The binder covers a broad face of a leucine-rich repeat protein, where neighbouring repeats line up their side chains into a patchwork of tyrosines, polar groups and charges. It is a 63-residue minibinder that lays two helices against this surface.

Target sequence: MKKLLELLNKKGIKYLIQDNKITVDGNLNLRNRGIKALPENLSINGDLILTHTKIEALPKNFSVSGDLDLRNTEIKTIPEKVFIGGYLYLTNTEIKALPKNFSISGSLNLANTEITALPESLSVKGDLNLTMTKIKVLPKNFFIGGSLYLGFTEIEALPENFSIKGDLDLKYSKIKILPENLSIGGKLNIESTSIRELPDNLSVGTGLYLDIDKIQNIAYRKNCEDNSQTIFACWVNNGFAIQMNDFFGTFQEFEKMVDEKYSGKIAIEYKKLADTCIKELTEKLKIL

Starting binder: MTKREKEFQHQLKEIEDLFQMARQMLDALINSDDGYNKEELKALIYFLEYLKETIDKFKKEFL

Predicted starting complex, target first:
């Protein structure tokens, strides 16, 4: 307690002590300090940065109205009753579990932690980052309002009819098959997985990243024009889509993009390649 | 702090985290008892390209 109050006074940060409660009115940056614990009944009306501290646990009756940054700390648990109004960063910690019915209003970053499972009824209004964790399965009931990052994980399957409004990153995971009716509002990344075909009713909003040599139900051309361009066609969103670099869309949208960005022979070549990919994919899909 | 400044800070934290994860992958390769293997090196290269793409998006949006 004394060290915190001395720091608050030194930095000119407004605070109130009332009935053994400390309320800090503003952002508090404690990065790289040798702090091992926080006082009980601490409330931060702002962001709290504890990055590279020696914190092992959060105190009783603790709240942060903004972001809580616990990256590169020794924290091992999150108490069942804690309020965090913004983002929660737990990257590069030894945390192994979250409490039941845990809820965060912002994004939750658990990258490179010891997490192996998520609690039932987890609710994250923003993005959930599980990159480089040992997670193998998702709970039956949970909510993610944004993107889900599962890259470099041991995830083996996704729930039936799985839907994400943002991006879904499965790069370097153990997944072998995508569920039917998978719906991704943003980008889907399945690079460096064992997936070999796209499901029939796949919905993808803005981009599809995959190993073109491994996916059976696409058609592609490599080394276009400058030896760095790859173009492919796939069947998603109940129709043909073209992917080239960051472009993703219908053939008509591709033609418009190409006419806006390129001229002459290059524009004609890209349109030809896309058309060729669609024709080849049409023949592949007729076997069905 | 504005919404744009807040988003700037969130993306900067993401870049810092990716950099630290890349260093951890490299440290694991250096300390391997069996020496390096090609699959681990390919994963590191792929991760470094992901980091570069993230930085390029950040620069385009904020710089």
């Amino acid at each position: 307690m004394k060290k915190l109050l001395e720091l608050l006074n030194k930095k000119g940060i407004k605070y109130l002590i009332q009935d053994n409660k400390i309320t800090v009115d503003g952002n508090l940056n404690l990065r790289n300090r040798g702090i091992k614990a926080l006082p009980e009944n601490l409330s931060i009306n702002g962001d709290l940065i504890l990055t590279h501290t020696k914190i092992e646990a959060l105190p009783k009756n603790f709240s942060v109205s903004g972001d809580l940054d616990l990256r590169n700390t020794e924290i091992k648990t999150i108490p069942e009753k804690v309020f965090i109004g913004g983002y929660l960063y737990l990257t590069n910690t030894e945390i192994k579990a979250l409490p039941k019915n845990f809820s965060i209003s912002g994004s939750l970053n658990l990258a490179n932690t010891e997490i192996t499972a998520l609690p039932e009824s987890l609710s994250v209004k923003g993005d959930l980052n599980l990159t480089m964790t040992k997670i193998k399965v998702l709970p039956k009931n949970f909510f993610i309002g944004g993107s889900l990052y599962l890259g470099f994980t041991e995830i083996e399957a996704l729930p039936e009819n799985f839907s994400i409004k943002g991006d879904l990153d499965l790069k370097y995971s153990k997944i072998k098959i995508l569920p039917e009716n998978l719906s991704i509002g943003g980008k889907l990344n399945i690079e460096s997985t064992s997936i070999r075909e796209l499901p029939d009713n796949l919905s993808v909003g803005t981009g599809l990243y995959l190993d073109i040599d491994k996916i059976q139900n696409i058609a592609y051309r490599k080394n276009c024009e400058d030896n760095s361009q790859t173009i492919f066609a796939c069947w998603v969103n109940n129709g043909f889509a073209i992917q080239m670099n960051d472009f993703f869309g219908t053939f008509q949208e591709f033609e418009k993009m190409v006419d806006e960005k390129y001229s002459g022979k290059i524009a004609i070549e890209y349109k030809k390649l896309a058309d060729t990919c669609i024709k080849e994919l049409t023949e592949k899909l007729k076997i069905l | 702090m504005t919404k744009r400044e807040k988003e700037f800070q969130h993306q900067l934290k993401e870049i810092e985290d990716l950099f630290q994860m890349a260093r951890q992958m490299l440290d694991a390769l250096i300390n391997s008892d069996d020496g390096y293997n090609k699959e681990e090196l390919k994963a590191l290269i792929y991760f470094l390209e992901y980091l570069k793409e993230t930085i390029d998006k950040f620069k385009k949006e904020f710089l």

All structures and binding effects here are computed rather than measured, so they could be mistaken.

At the start, helix 1 runs from the target's acidic D47 and D67, past R71, to N112 and M132. Helix 2 lies against the target's F152, K171 and Y172. Each design is built on the baseline, the best binder so far, and compared with it.

## Design 1: both helices

Q11R+M25L+Y46N+K57E, when placed in the starting binder, favorably shifts predicted binding. On helix 1, L25 rests on the target's M132 as the methionine did. On helix 2, the smaller N46 keeps the tyrosine's contact with target Y172 but no longer reaches K171. Binder positions 11 and 57 make no lasting contact before or after.

Meanwhile the binder's Y50 settles against target F152 and hydrogen-bonds to D169. Trimming residue 46 may make room for this, but the credit cannot be assigned to any one change. All four go into the baseline.

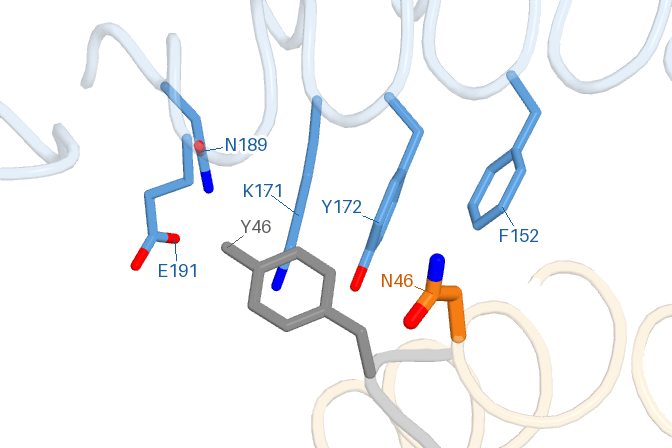
Y46N near target F152, K171 and Y172, with the old side chain in gray, the new one in orange and target residues in blue. Each close-up shows one of several predicted models, with close polar atoms joined by dashes; the text follows the consensus of the predictions, so the two can differ.

## Design 2: position 10

Of the baseline and the H10Y variant, the better predicted binder is the baseline. The binder's H10, on helix 1, lies against target Y87 and hydrogen-bonds to Y89. Tyrosine spreads over Y87, Y89 and S107 but lacks that bond, and the binder's K6 loses its salt bridge to target D47. In this setting, the extra packing apparently does not repay the lost polar contacts. H10 stays.

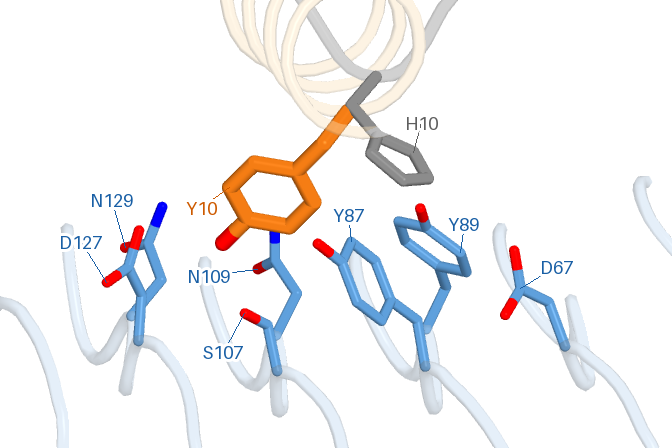
H10Y beside target Y87, Y89 and S107.

## Design 3: positions 16, 25 and 47

The E16K+L25P+F47L substitutions sharply reduce predicted affinity, and the variant has no reliable bound pose. In the baseline, binder E16 pairs with target R71, L25 sits on M132, and F47 covers M132 and F152. Lysine would face an arginine with like charge, proline tends to disrupt a helix, and leucine offers less surface than phenylalanine. Any of these could contribute, and none is kept.

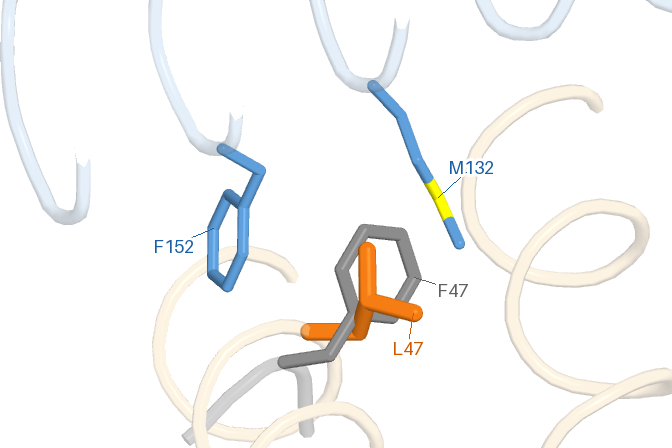
F47L near target M132 and F152, with the variant laid onto the earlier design's pose.

## Design 4: positions 6, 13 and 53

Introduced into the binder, K6I+K13M+E53D gives a predicted affinity that is severely compromised, with no dependable placement on the target. The baseline has salt bridges from binder K6 to target D47 and D67, from K13 to D69, and from E53 to K171. Isoleucine and methionine cannot pair with those aspartates, and D53 has a shorter reach than glutamate. Stripping charge from helix 1 is a plausible cause, though the changes are not separated. The baseline stands.

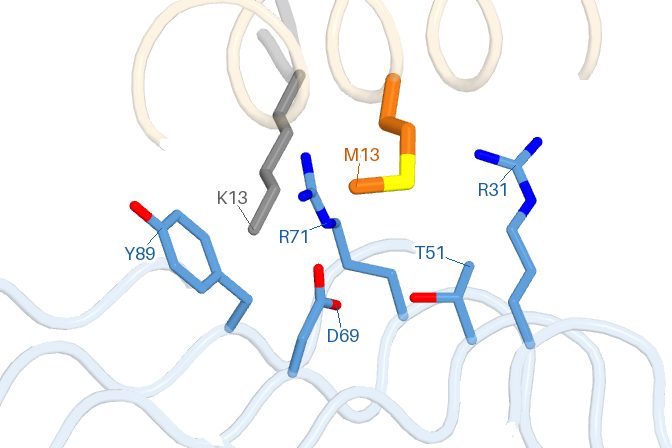
K13M near target D69, R71 and Y89.

## Design 5: position 53

Consider E53R, which tends to worsen binding in the model. On helix 2, the binder trades its salt bridge with target K171 for one with E191, and its nearby Y50 loses the hydrogen bond to D169. The trouble may be a long, positive side chain beside K171 that unsettles Y50, which would not mean that glutamate itself is essential. The change is dropped.

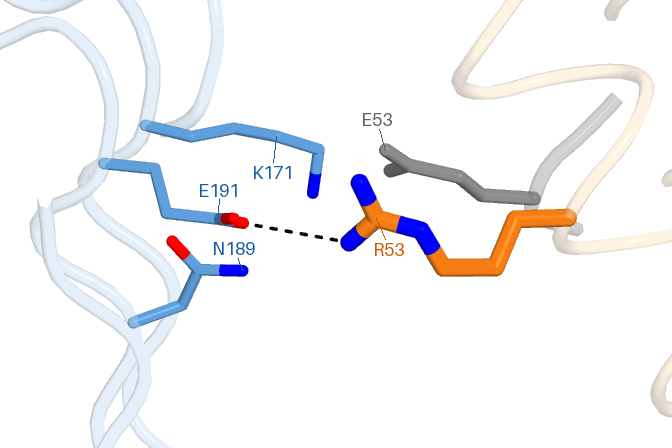
E53R near target K171, N189 and E191.

## Design 6: position 17

The D17E variant is expected to lose much of its affinity, and no convincing pose emerges. The binder's D17, midway along helix 1, nestles against target R71 and T91, making a salt bridge with the first and a hydrogen bond with the second. Glutamate keeps the charge and adds just one methylene. Since this is the only change, the site seems to prefer aspartate's shorter geometry, and D17 is retained.

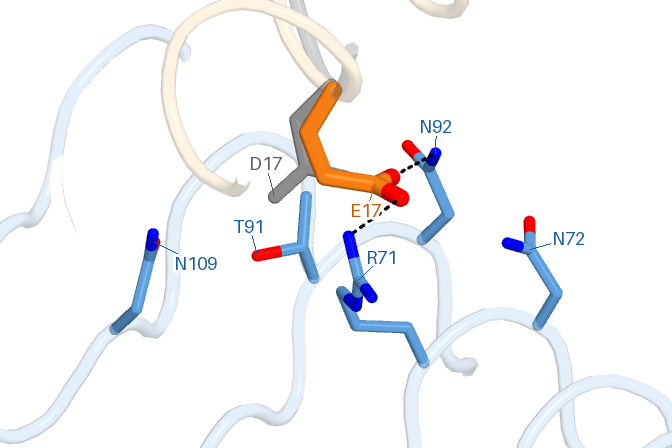
D17E near target R71, T91 and N109.

## Design 7: position 6

K6R, when placed in the baseline, leaves predicted binding about where it was. Arginine makes the same salt bridges to target D47 and D67 as lysine. This end of helix 1 appears to accept either flexible, positive side chain. With nothing gained, the baseline keeps K6.

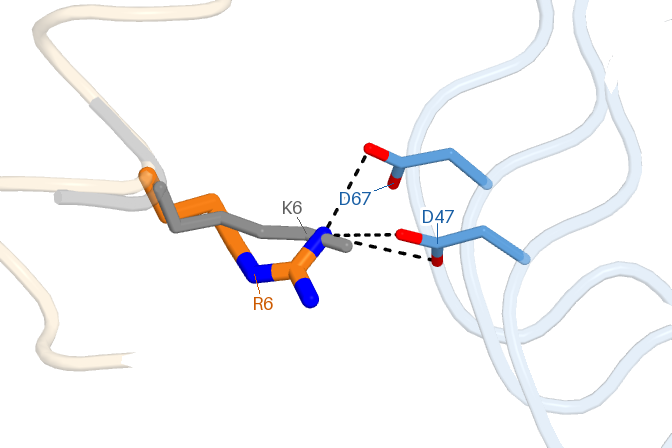
K6R facing target D47 and D67.

## Design 8: position 14

Between the baseline and the E14I variant, the prediction favors the variant. The binder's E14 has no stable partner on the target, and isoleucine only grazes N109 and N129. More happens elsewhere on helix 1, where E16 gains a salt bridge to target R31 and K6 comes to rest on Y87. In exchange, K6 lets go of target D47, and Q20 loses its hydrogen bond to N72.

Removing an unpaired charge from the edge of the interface may let the helix seat better. I14 is carried forward.

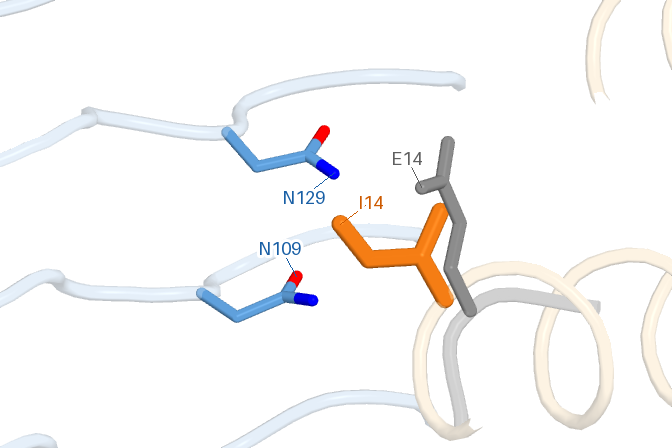
E14I beside target N109 and N129.

## Design 9: position 18

The L18Q substitution enhances computed affinity. Neither side chain at this helix 1 position holds a contact with the target. Elsewhere, the binder's Y50 now leans on target K171, while K13 loses a backbone hydrogen bond with R71. These small rearrangements do not really explain the gain. Q18 joins the baseline.

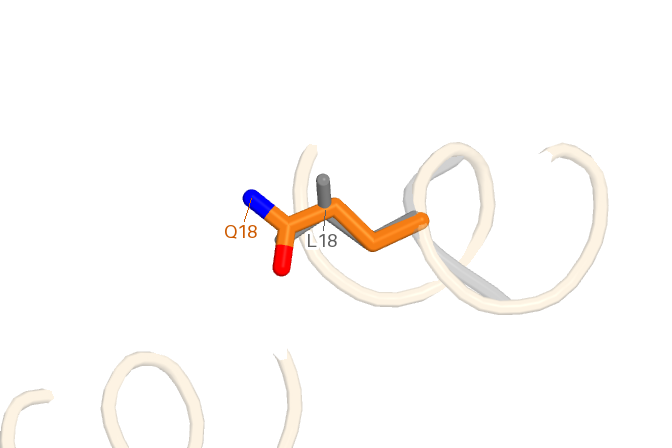
L18Q, with no target residue close enough to be drawn.

## Design 10: position 16

Introduced into the binder, E16R gives a modelled affinity that is far lower, and the pose becomes uncertain. The baseline's E16 bridges target R31 and R71. An arginine here removes that attraction and puts a positive charge between positive neighbours. This change on its own argues that the site wants an acid, and it suggests that E16K could have sufficed to undo design 3. E16 remains.

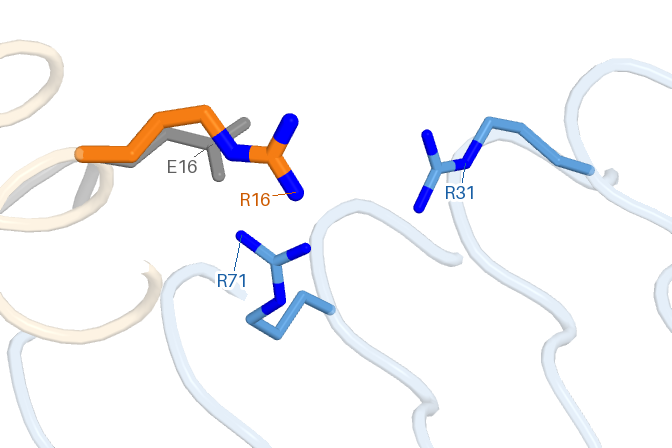
E16R near target R31 and R71.

## Design 11: positions 14, 16 and 53

Consider I14L+E16V+E53K, which is predicted to worsen binding greatly and yields no trustworthy pose. Leucine is a mild replacement for the binder's I14, which only brushes the target. Valine, however, cannot pair with target R31 and R71 as E16 does, and K53 brings like charge to K171, the former partner of E53. Both charge changes echo earlier losses, though their shares are unknown. The set is discarded.

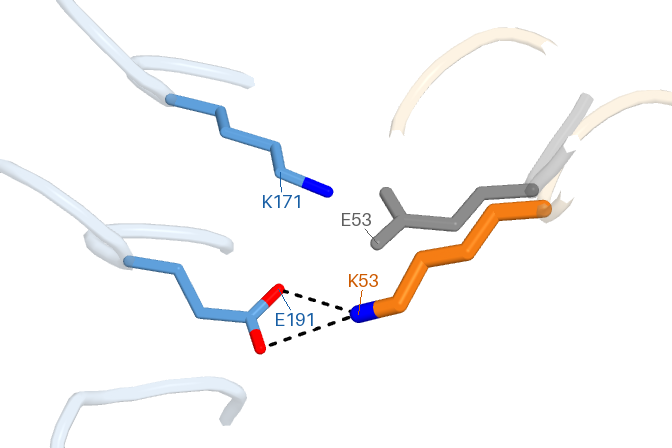
E53K near target K171 and E191.

## Design 12: positions 10, 43 and 53

The H10Y+A43K+E53G variant is predicted to gain affinity. Like the histidine, binder Y10 lies on target Y87 and Y89, but it extends to S107 and D127, and hydrogen-bonds to D127 in place of Y89. On helix 2, K43 skims target M132 and F152, where alanine skimmed only F152. G53 gives up the salt bridge to target K171 but also escapes the like charge of E191. The binder's Y50 adds packing on target Y172 and K60 reaches D246, while M21 slips off M132.

H10Y alone was unfavorable in design 2, where it had no bond to D127. The baseline has since changed and two other changes accompany it, so the tyrosine may depend on its context, or its companions may supply the gain. All three are adopted.

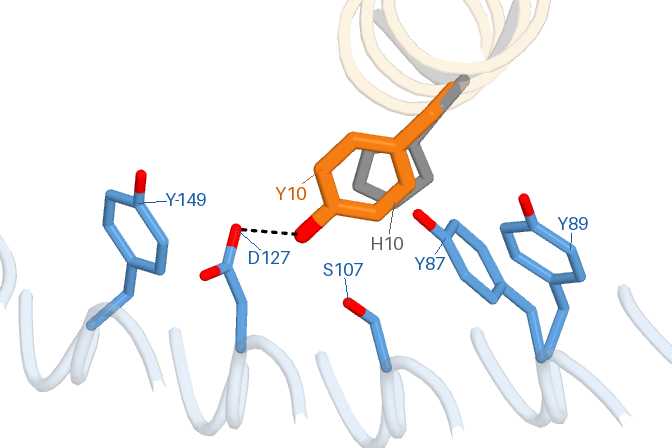
H10Y among target Y87, Y89, S107 and D127.

## Design 13: along helix 1

K6R+E16A+D17E+Q24E, when placed in the baseline, shifts predicted binding very unfavorably. Binder R6 keeps lysine's contacts with target D67 and Y87, and E24 keeps glutamine's hydrogen bond to N112. E17 still engages target R71 and T91, even adding a hydrogen bond to N109, and Q20 bonds to N72 and N92. A16, though, loses the salt bridges to R31 and R71.

That loss is a natural suspect, but D17E was very costly alone and may still be, despite its respectable contacts. Extra hydrogen bonds do not guarantee a better prediction. The baseline is unchanged.

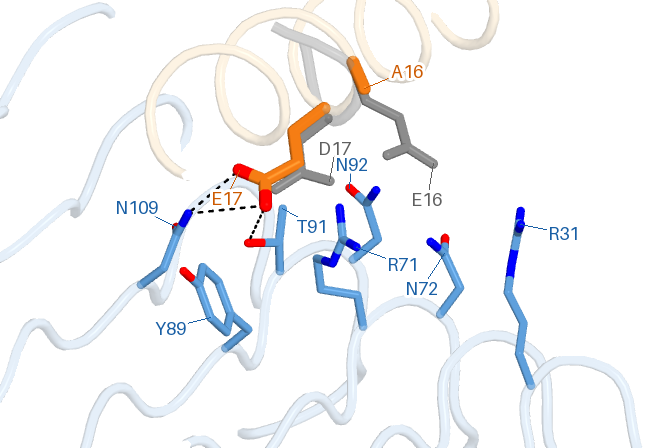
D17E and E16A near target R31, R71, T91 and N109.

## Design 14: position 44

Of the baseline and the L44Y variant, neither is clearly the better binder in the calculation. This helix 2 position makes no sustained contact with the target as leucine or as tyrosine, which probably explains why the larger ring matters so little. L44 is kept.

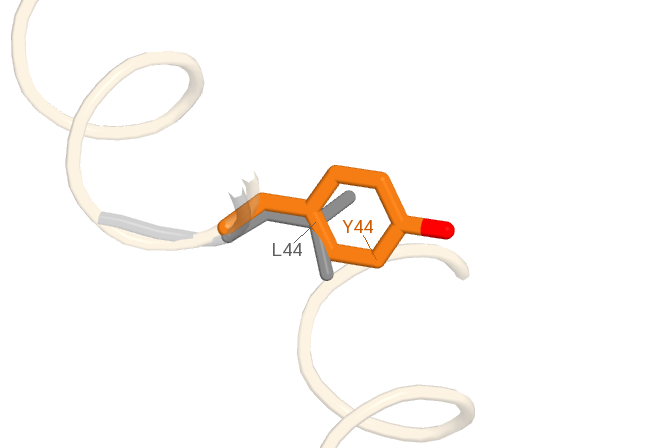
L44Y, with no target residue near enough to be shown.

## What the target wants

The best binder is design 12, which carries H10Y+Q11R+E14I+L18Q+M25L+A43K+Y46N+K57E+E53G. It is predicted to bind far better than the start, with a confidently modelled interface.

Final binder: MTKREKEFQYRLKIIEDQFQMARQLLDALINSDDGYNKEELKKLINFLEYLKGTIDEFKKEFL

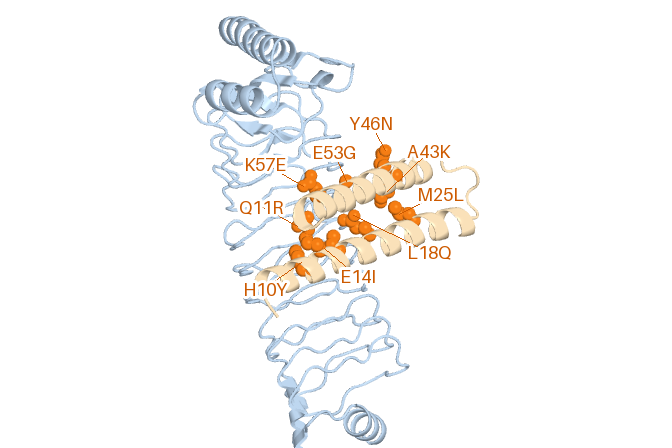
The whole final complex, with the target in pale blue, the binder in pale orange and side chains that differ from the start as orange spheres.

On helix 1, the predictions most clearly favor glutamate at binder position 16, between target R31 and R71, and aspartate at 17, against R71 and T91. Position 6 suits a positive side chain facing target D67. Position 10 sits on target Y87 and Y89, where histidine serves and tyrosine appears in the best design with a bond to D127. Isoleucine is favored over glutamate at 14, and glutamine over leucine at 18, although neither makes much contact.

Other contacts are supported by the final model, without being tested singly. The binder's K13 lies on target R71 and Y89, M21 on A111 and N112, and Q24 bonds to N112. Nonpolar L25 and F47 cover target M132, with F47 also on F152 and N46 against F152 and Y172. Binder Y50 spans target T131, F152, K171 and Y172 while donating a hydrogen bond to D169. Further along helix 2, E57 pairs with target K187 and K60 with D246.

The predictions argue against removing or reversing the charge at binder position 16, lengthening D17, or putting a positive residue at 53, where even glycine is tolerated. Proline at 25 and the loss of both lysines at 6 and 13 are also best avoided, though that evidence comes only from combined changes.